Side-chain changes in a minibinder against a Sebaldella fructose IIA component

A lone tyrosine stands among the acidic and aliphatic side chains of the site studied here, on the PTS system fructose subfamily IIA component from Sebaldella. The binder was a helical design of 63 residues. All structures and binding effects described below were computed, and none was measured.

Target sequence: MVGIIITGHANFALGMMSAVKLVFGSPENLKIVNFGEEDSSEVLENNIKTAIHELKECDGLLCFTDIAGGTPFQVASRLSMEEAEMRVISGTNLPMLLGVLSERDDMDLHELAEYALEVGREEVKEFIFIPYDNSITYESEDGGI

Starting binder: VQFFIELFKRNLERLERWSVRKVAEARAAGDDDLAEEILELAERRRRSIERNTERAVERLRAQ

The two are predicted to dock like this:
Amino acid sequence: MVGIIITGHANFALGMMSAVKLVFGSPENLKIVNFGEEDSSEVLENNIKTAIHELKECDGLLCFTDIAGGTPFQVASRLSMEEAEMRVISGTNLPMLLGVLSERDDMDLHELAEYALEVGREEVKEFIFIPYDNSITYESEDGGI
Amino acid sequence: VQFFIELFKRNLERLERWSVRKVAEARAAGDDDLAEEILELAERRRRSIERNTERAVERLRAQ
């Protein structure tokens, strides 16, 4: 099973975990690491190292961060160069996390990271209002009930 | 609840696109044994998604 770390500025990780819990309850081998306004990068690094250690029995680590170039991303990326089998993703959205948690038993680290990127890219959507044309058939849709 | 069901349906569509592509690549390479392995893996992953969807829906409706 691939272990998961979520880290980001302020309550990013806590907020993502809150939404994840609605769907998955208390998923195993998932750790969150906040980066608060008063945290140093050294404190953050130590907290990420602790999460890595707690997940040492996992078959690799996938780290989700809020924004590319932010301190959580930079620290996690540097640590990934020192750890066996760790991948780091930025620009995390909730569909990425839900997809990964659904499939992590059936994928290795590298497959899972590529899957997360695909899901995250495809699930960024804009609502596009398309006005109906009166040339559409009169048969009503049951979805309006 | 319904938008989570729709999200997982899109995950099944991603799996189908992946399996169609990988089977086609294996057959073009003349590796029919790999093509069969990919189809078996895709079926296992499909059942996993379906099972996780059912559990998530149950959890959401119990809230």

At the start, the binder's first helix ran past target L98, Y115, E122 and E123, while its second ran from target D106 toward V23 and F24. Each mutant was built on, and compared with, the best design so far, called the template. Mutations always refer to the binder.

The mutant carrying F8L, R45Y and L60Y was a poorer predicted binder than the starting design. R45, in the second helix, had formed a salt bridge with target E111 and a hydrogen bond to the D106 backbone. L60 had rested on target L22, and F8 was marginal. No reliable pose emerged, but losing a positive charge beside acidic residues was a plausible cost.

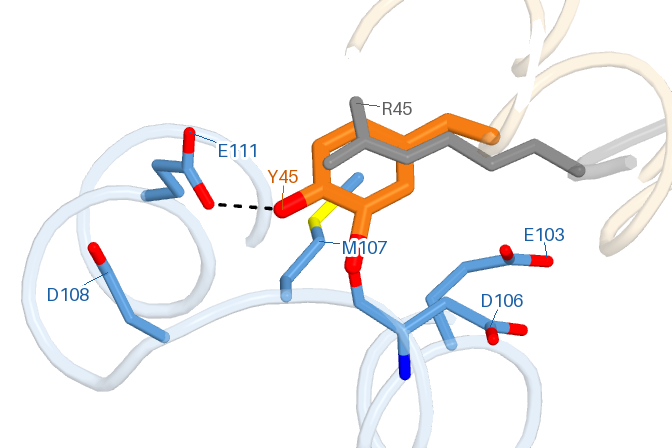
R45Y near target D106, M107 and E111, with the old side chain gray, the new one orange and target residues blue. Here and below, any dashes link polar atoms that lie close in one sampled model; the discussion ignores those that don't recur across predictions.

Combining N11T, D31G and R45F was also disfavored by the calculation, and the binder could not be placed with confidence. N11, in the first helix, had hydrogen-bonded to target Y115, which the shorter threonine might not reach. D31 lay in a loop without stable target contact, and position 45 again lost its charge.

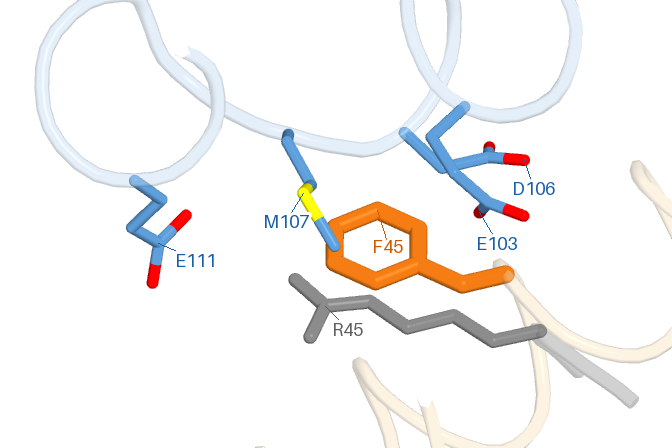
R45F near target E103, D106, M107 and E111.

With F3W and L41R, predicted affinity was higher, and this mutant became the template. Neither original residue had engaged the target consistently. W3 now lay against the hydrophobic target residues V23 and L98, while R41 took over the bonds to E111 and the D106 backbone. Binder R45 switched to target E103, and R44 lost its bridge to D106. Either new side chain could have supplied the benefit.

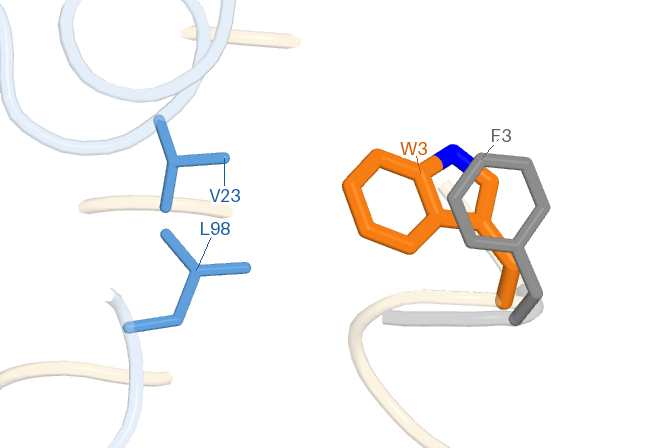
F3W with target V23 and L98.

The pair R17Q and A56E ranked far lower and gave no dependable pose. R17, in the first helix, had bridged target E118 and E122, which neutral glutamine could not do. A56, in the second, had only grazed target V23, so glutamate probably brought charge and bulk to a nonpolar spot.

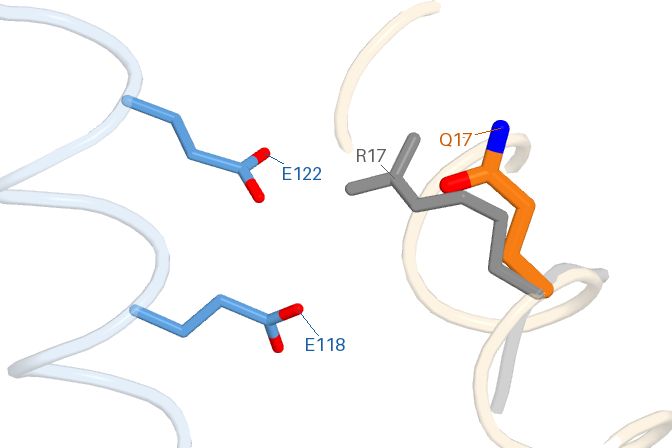
R17Q, laid onto the template's pose, with target E118 and E122.

F4H, R10E and R41A together were expected to hurt badly. F4 had covered target V23, R10 had paired with E123, and R41 had held E111 and the D106 backbone. The new pose was uncertain, but the mutations made a hydrophobic contact more polar and removed two positive charges facing acidic target residues.

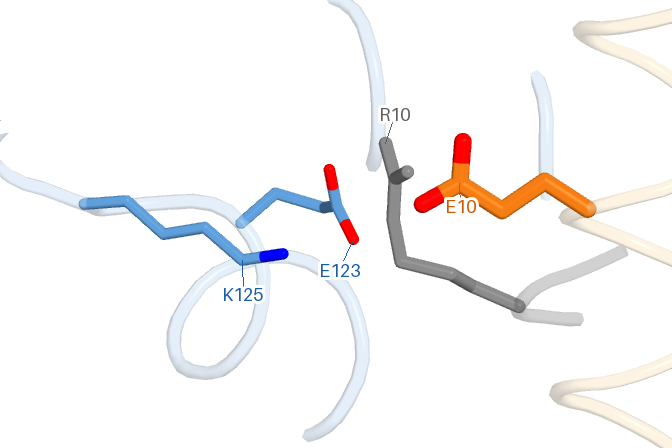
R10E with target E123 and K125.

The calculation favored the mutant with F4I and S48H, which replaced the template. I4 kept the contact with target V23 that phenylalanine had made. In the second helix, H48 gave up serine's hydrogen bond to the target S102 backbone, but kept the one to D106 and also leaned against that residue. The ring may have fitted this polar edge more closely, although its effect was not separated from that of I4.

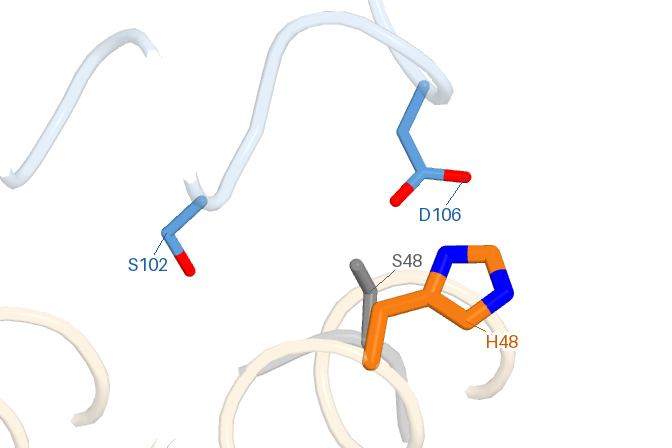
S48H with target S102 and D106.

A mutant with L7I, N11Q and R59S ranked lower. L7 had sat against target L98 and E123, whereas I7 only brushed L98. Q11 hydrogen-bonded to target S102 in place of Y115. Near the end of the second helix, R59 had lain across target V23, F24 and G25 and bonded to the V23 backbone, all of which the short serine lost. Reduced packing at positions 7 and 59 was a likely explanation.

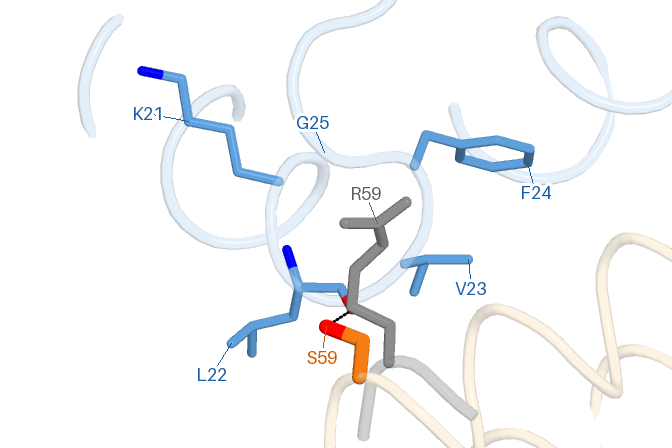
R59S with target residues K21 through G25.

Predicted affinity was much lower for the combination of I4K, F8L and R45F, which had no trustworthy pose. Lysine put a charge where I4 had met target V23, and phenylalanine could not replace the salt bridge from R45 to target E103. F8 had made only glancing contact with target F24 and L98.

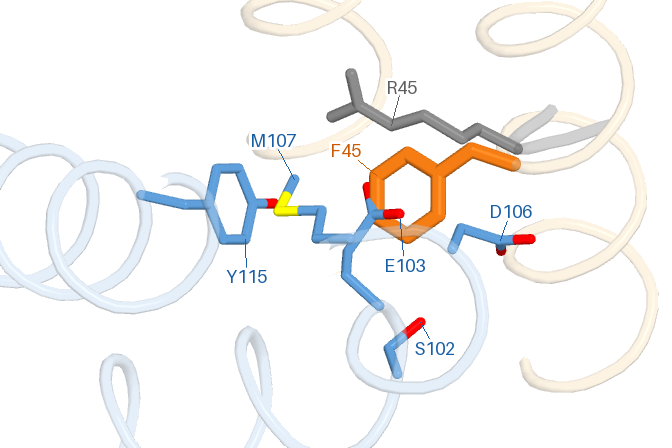
R45F, laid onto the template's pose, near target E103 and D106.

R10F with Q63Y was strongly disfavored by the calculation, again without a settled pose. R10 had lain against target E123 and K125, pairing with the glutamate despite the lysine's like charge. An aromatic ring could not supply that salt bridge. The terminal Q63 had scarcely reached target L22, so it had less to lose.

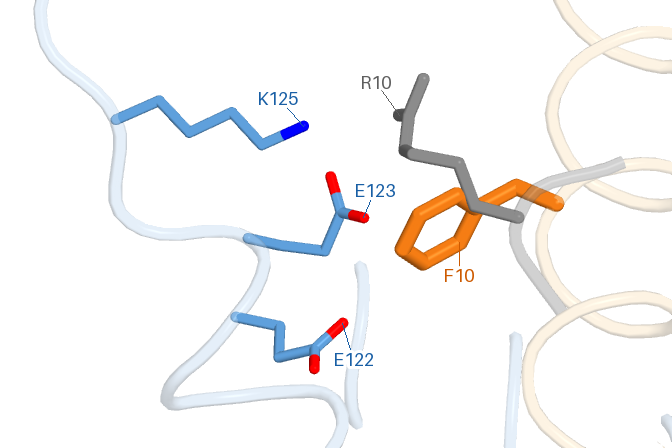
R10F near target E122, E123 and K125.

Introducing L7F, N52H and E54R produced a better predicted binder, which was carried forward. F7 retained leucine's contacts with target L98 and E123 and extended to P95 and V119, suggesting that the ring filled this largely hydrophobic patch more completely. H52 kept asparagine's contact with target F24 and its bond to the S102 backbone, but traded the bond to the S102 side chain for packing. Position 54 stayed off the interface.

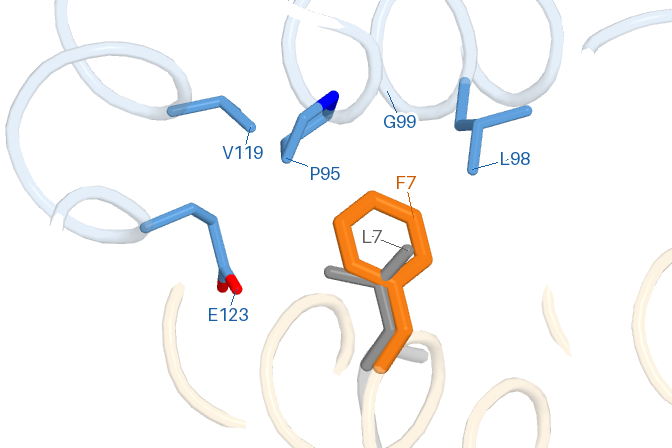
L7F with target P95, L98, G99, V119 and E123.

The mutant with F7L and R10E ranked far below this new template. Of the ring's target partners, leucine retained only L98. E10 formed a salt bridge with target K125 but sat close to the negative E123, and binder R17 lost its bridge to target E118. Pairing with the lysine evidently did not offset the combined losses.

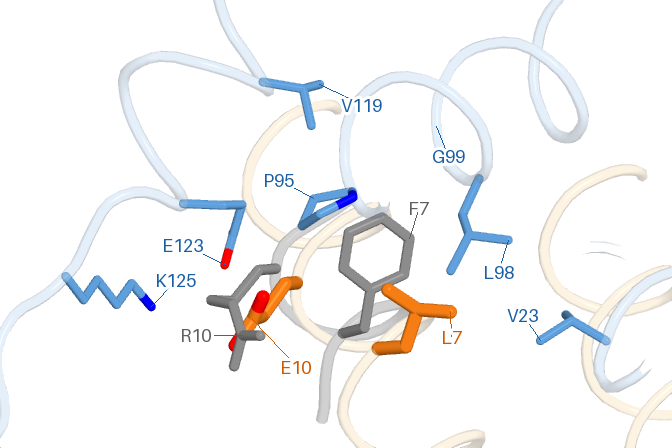
F7L and R10E with target P95, L98, V119, E123 and K125.

I4L, R14Y and Q63G made a much poorer predicted binder, whose placement was unresolved. R14, in the first helix, had stretched over target Y115, E118, V119 and E122 and formed salt bridges with E122 and E123. Its lost charge seemed the likeliest cause, since I4L kept a hydrophobic residue beside target V23 and Q63 had been peripheral.

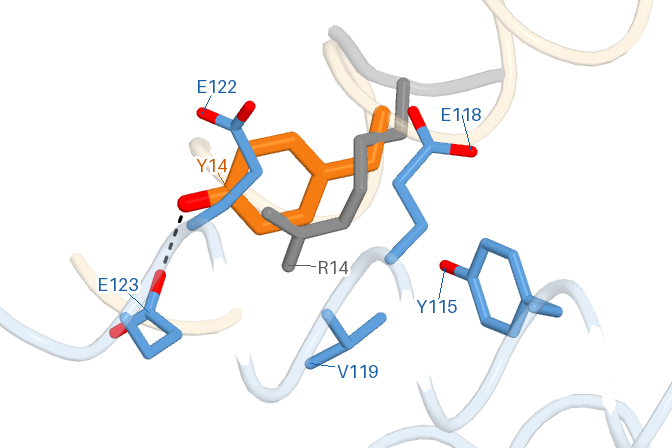
R14Y with target Y115, E118, V119, E122 and E123.

For I4R, R59Y and Q63F, predicted affinity was also far lower. R4 still touched target V23 and added a hydrogen bond to the L22 backbone, but neither new aromatic residue held the target, so the contacts of R59 with V23 through G25 disappeared. Binder W18 met target M107 and E111, while H48 lost its bond to target D106, suggesting that the binder had shifted.

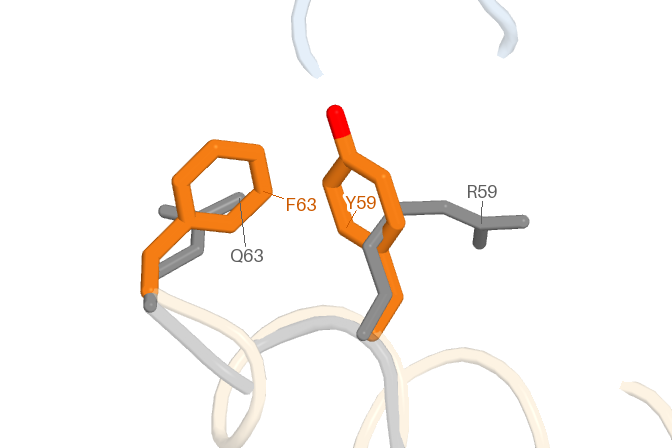
R59Y and Q63F, with the old binder laid onto the new pose and no target residue close enough to be drawn.

The two reversions F7L and H48S were expected to hurt. L7 touched target L98 and E123 but no longer P95 or V119. S48 bonded to the target S102 backbone and left D106, which histidine had held. The result was consistent with a preference for the larger rings, without showing which mattered more.

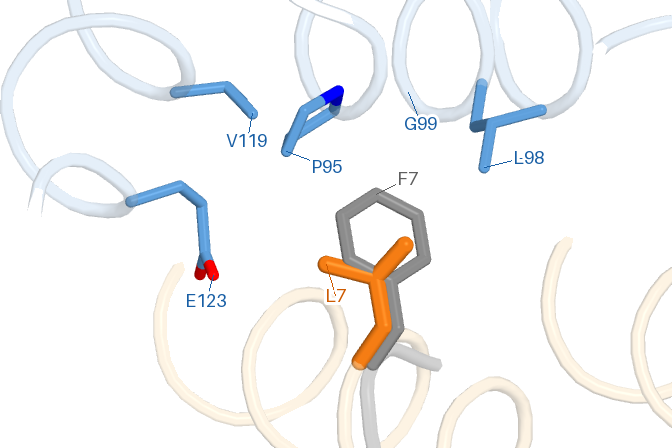
F7L with target P95, L98, G99, V119 and E123.

K9E and R55E left predicted affinity about unchanged, and the template was retained. Neither position, one in each helix, made lasting target contact before or after. Even against this acidic site, charge reversal was tolerated away from the interface.

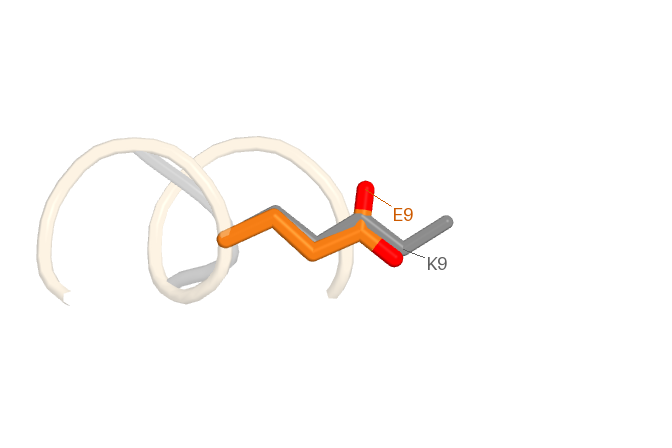
K9E, with no target residue close enough to be drawn.

The calculation heavily disfavored N11R with R59E and yielded no credible pose. Arginine may have been too large for the space where N11 bonded to target Y115. Glutamate at 59 could not donate the hydrogen bond that arginine had made to the target V23 backbone.

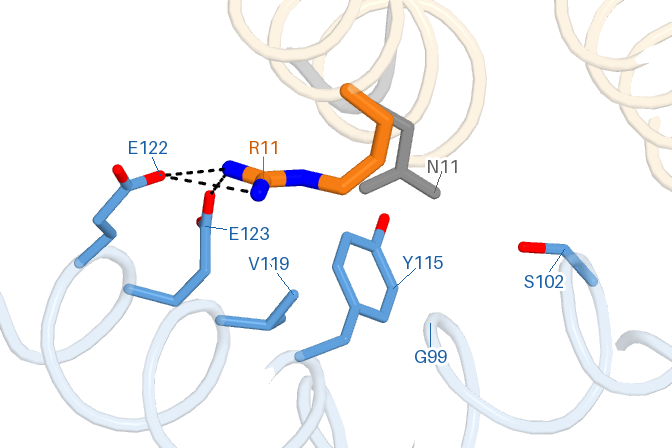
N11R near target G99, S102, Y115 and V119.

A mutant bearing N11Q, A35L and R55E ranked higher and became the template. Where asparagine had bonded only to target Y115, the longer glutamine bonded to both Y115 and S102 and also packed against the tyrosine. Binder R44 regained its bridge to target D106. Positions 35 and 55 remained off the interface, making Q11 the likeliest contributor. However, N11Q had also appeared in the lower-ranked mutant with L7I and R59S, where it bonded only to S102, so any benefit probably depended on its surroundings.

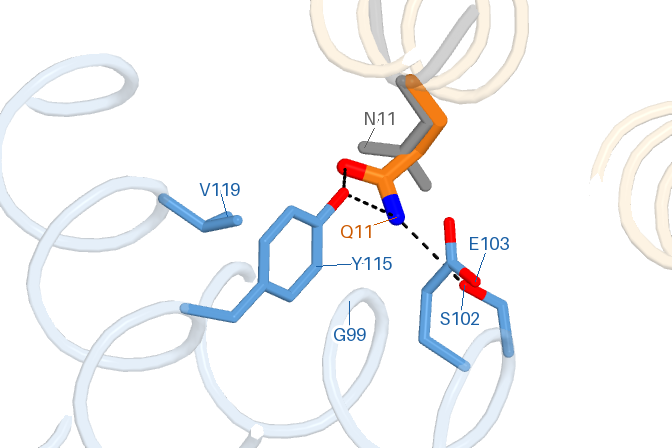
N11Q with target S102, Y115 and V119.

Q11L with I38V was a far poorer predicted binder. Leucine lay against target G99 and V119 but could bond to neither S102 nor Y115, and binder F7 lost its own contacts with G99 and V119. As position 38 stayed clear of the target, the result suggested that position 11 needed a hydrogen-bonding side chain and that leucine crowded the neighboring ring.

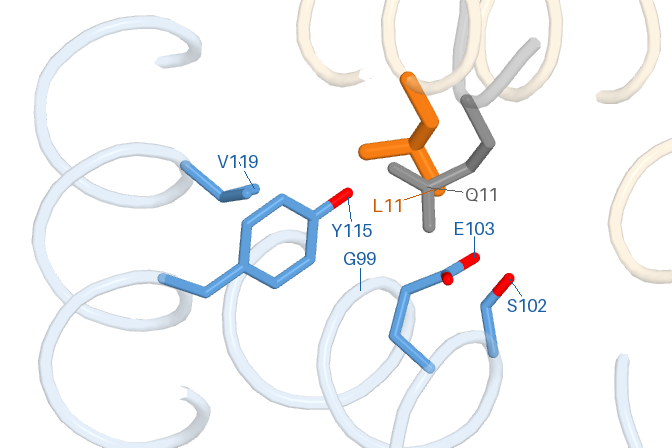
Q11L with target G99, S102, Y115 and V119.

Together, R10K, Q11L and R59A ranked much lower, and no convincing pose was obtained. Lysine preserved the charge facing target E123, but leucine could not make glutamine's hydrogen bonds, and alanine was too short to span target V23 through G25. With those losses alongside it, R10K could not be judged alone.

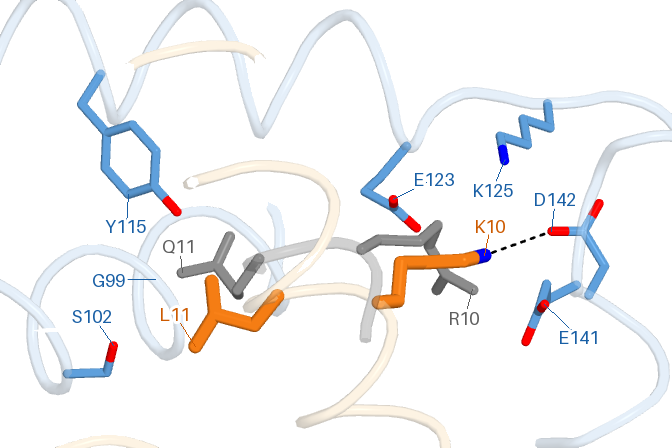
Q11L and R10K near target S102, Y115, E123 and K125.

The best design overall was the template carrying F3W, F4I, L7F, N11Q, A35L, L41R, S48H, N52H, E54R and R55E. It ranked far higher than the start and had a confidently predicted interface, although W3 was no longer among its steady contacts.

Final binder: VQWIIEFFKRQLERLERWSVRKVAEARAAGDDDLLEEILERAERRRRHIERHTREAVERLRAQ

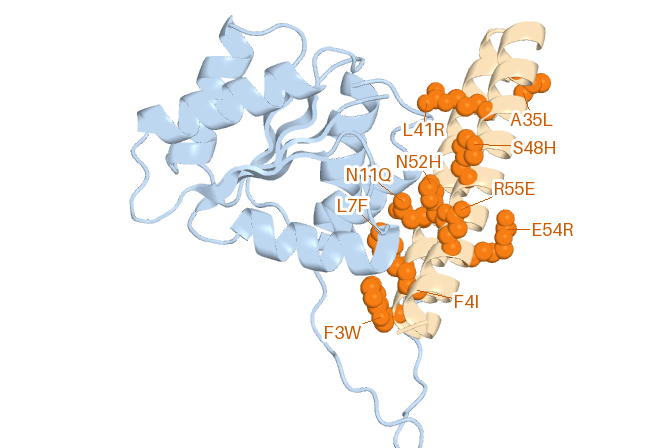
The final complex, with the target pale blue, the binder pale orange and side chains that differ from the start as orange spheres.

The predictions favored a binder with a hydrophobic center and positively charged flanks, although each preference was inferred from mutations made in combination. In the center, they favored phenylalanine at 7 over target P95, L98 and V119, with I4 and F8 against target V23. Beside these, glutamine at 11 linked target S102 and Y115, and histidines at 48 and 52 met target D106, S102 and F24. Binder R10, R14 and R17 faced target E118, E122 and E123, while R41, R44 and R45 faced target E103, D106 and E111. R59 secured the target segment from V23 to G25.

The changes to avoid were those found in disfavored mutants: neutral or acidic replacements for the interface arginines, charged residues at 4 or 56 beside target V23, smaller side chains at 7, and leucine or arginine at 11. Positions 9, 35, 54 and 55 lay off the interface and appeared to tolerate change.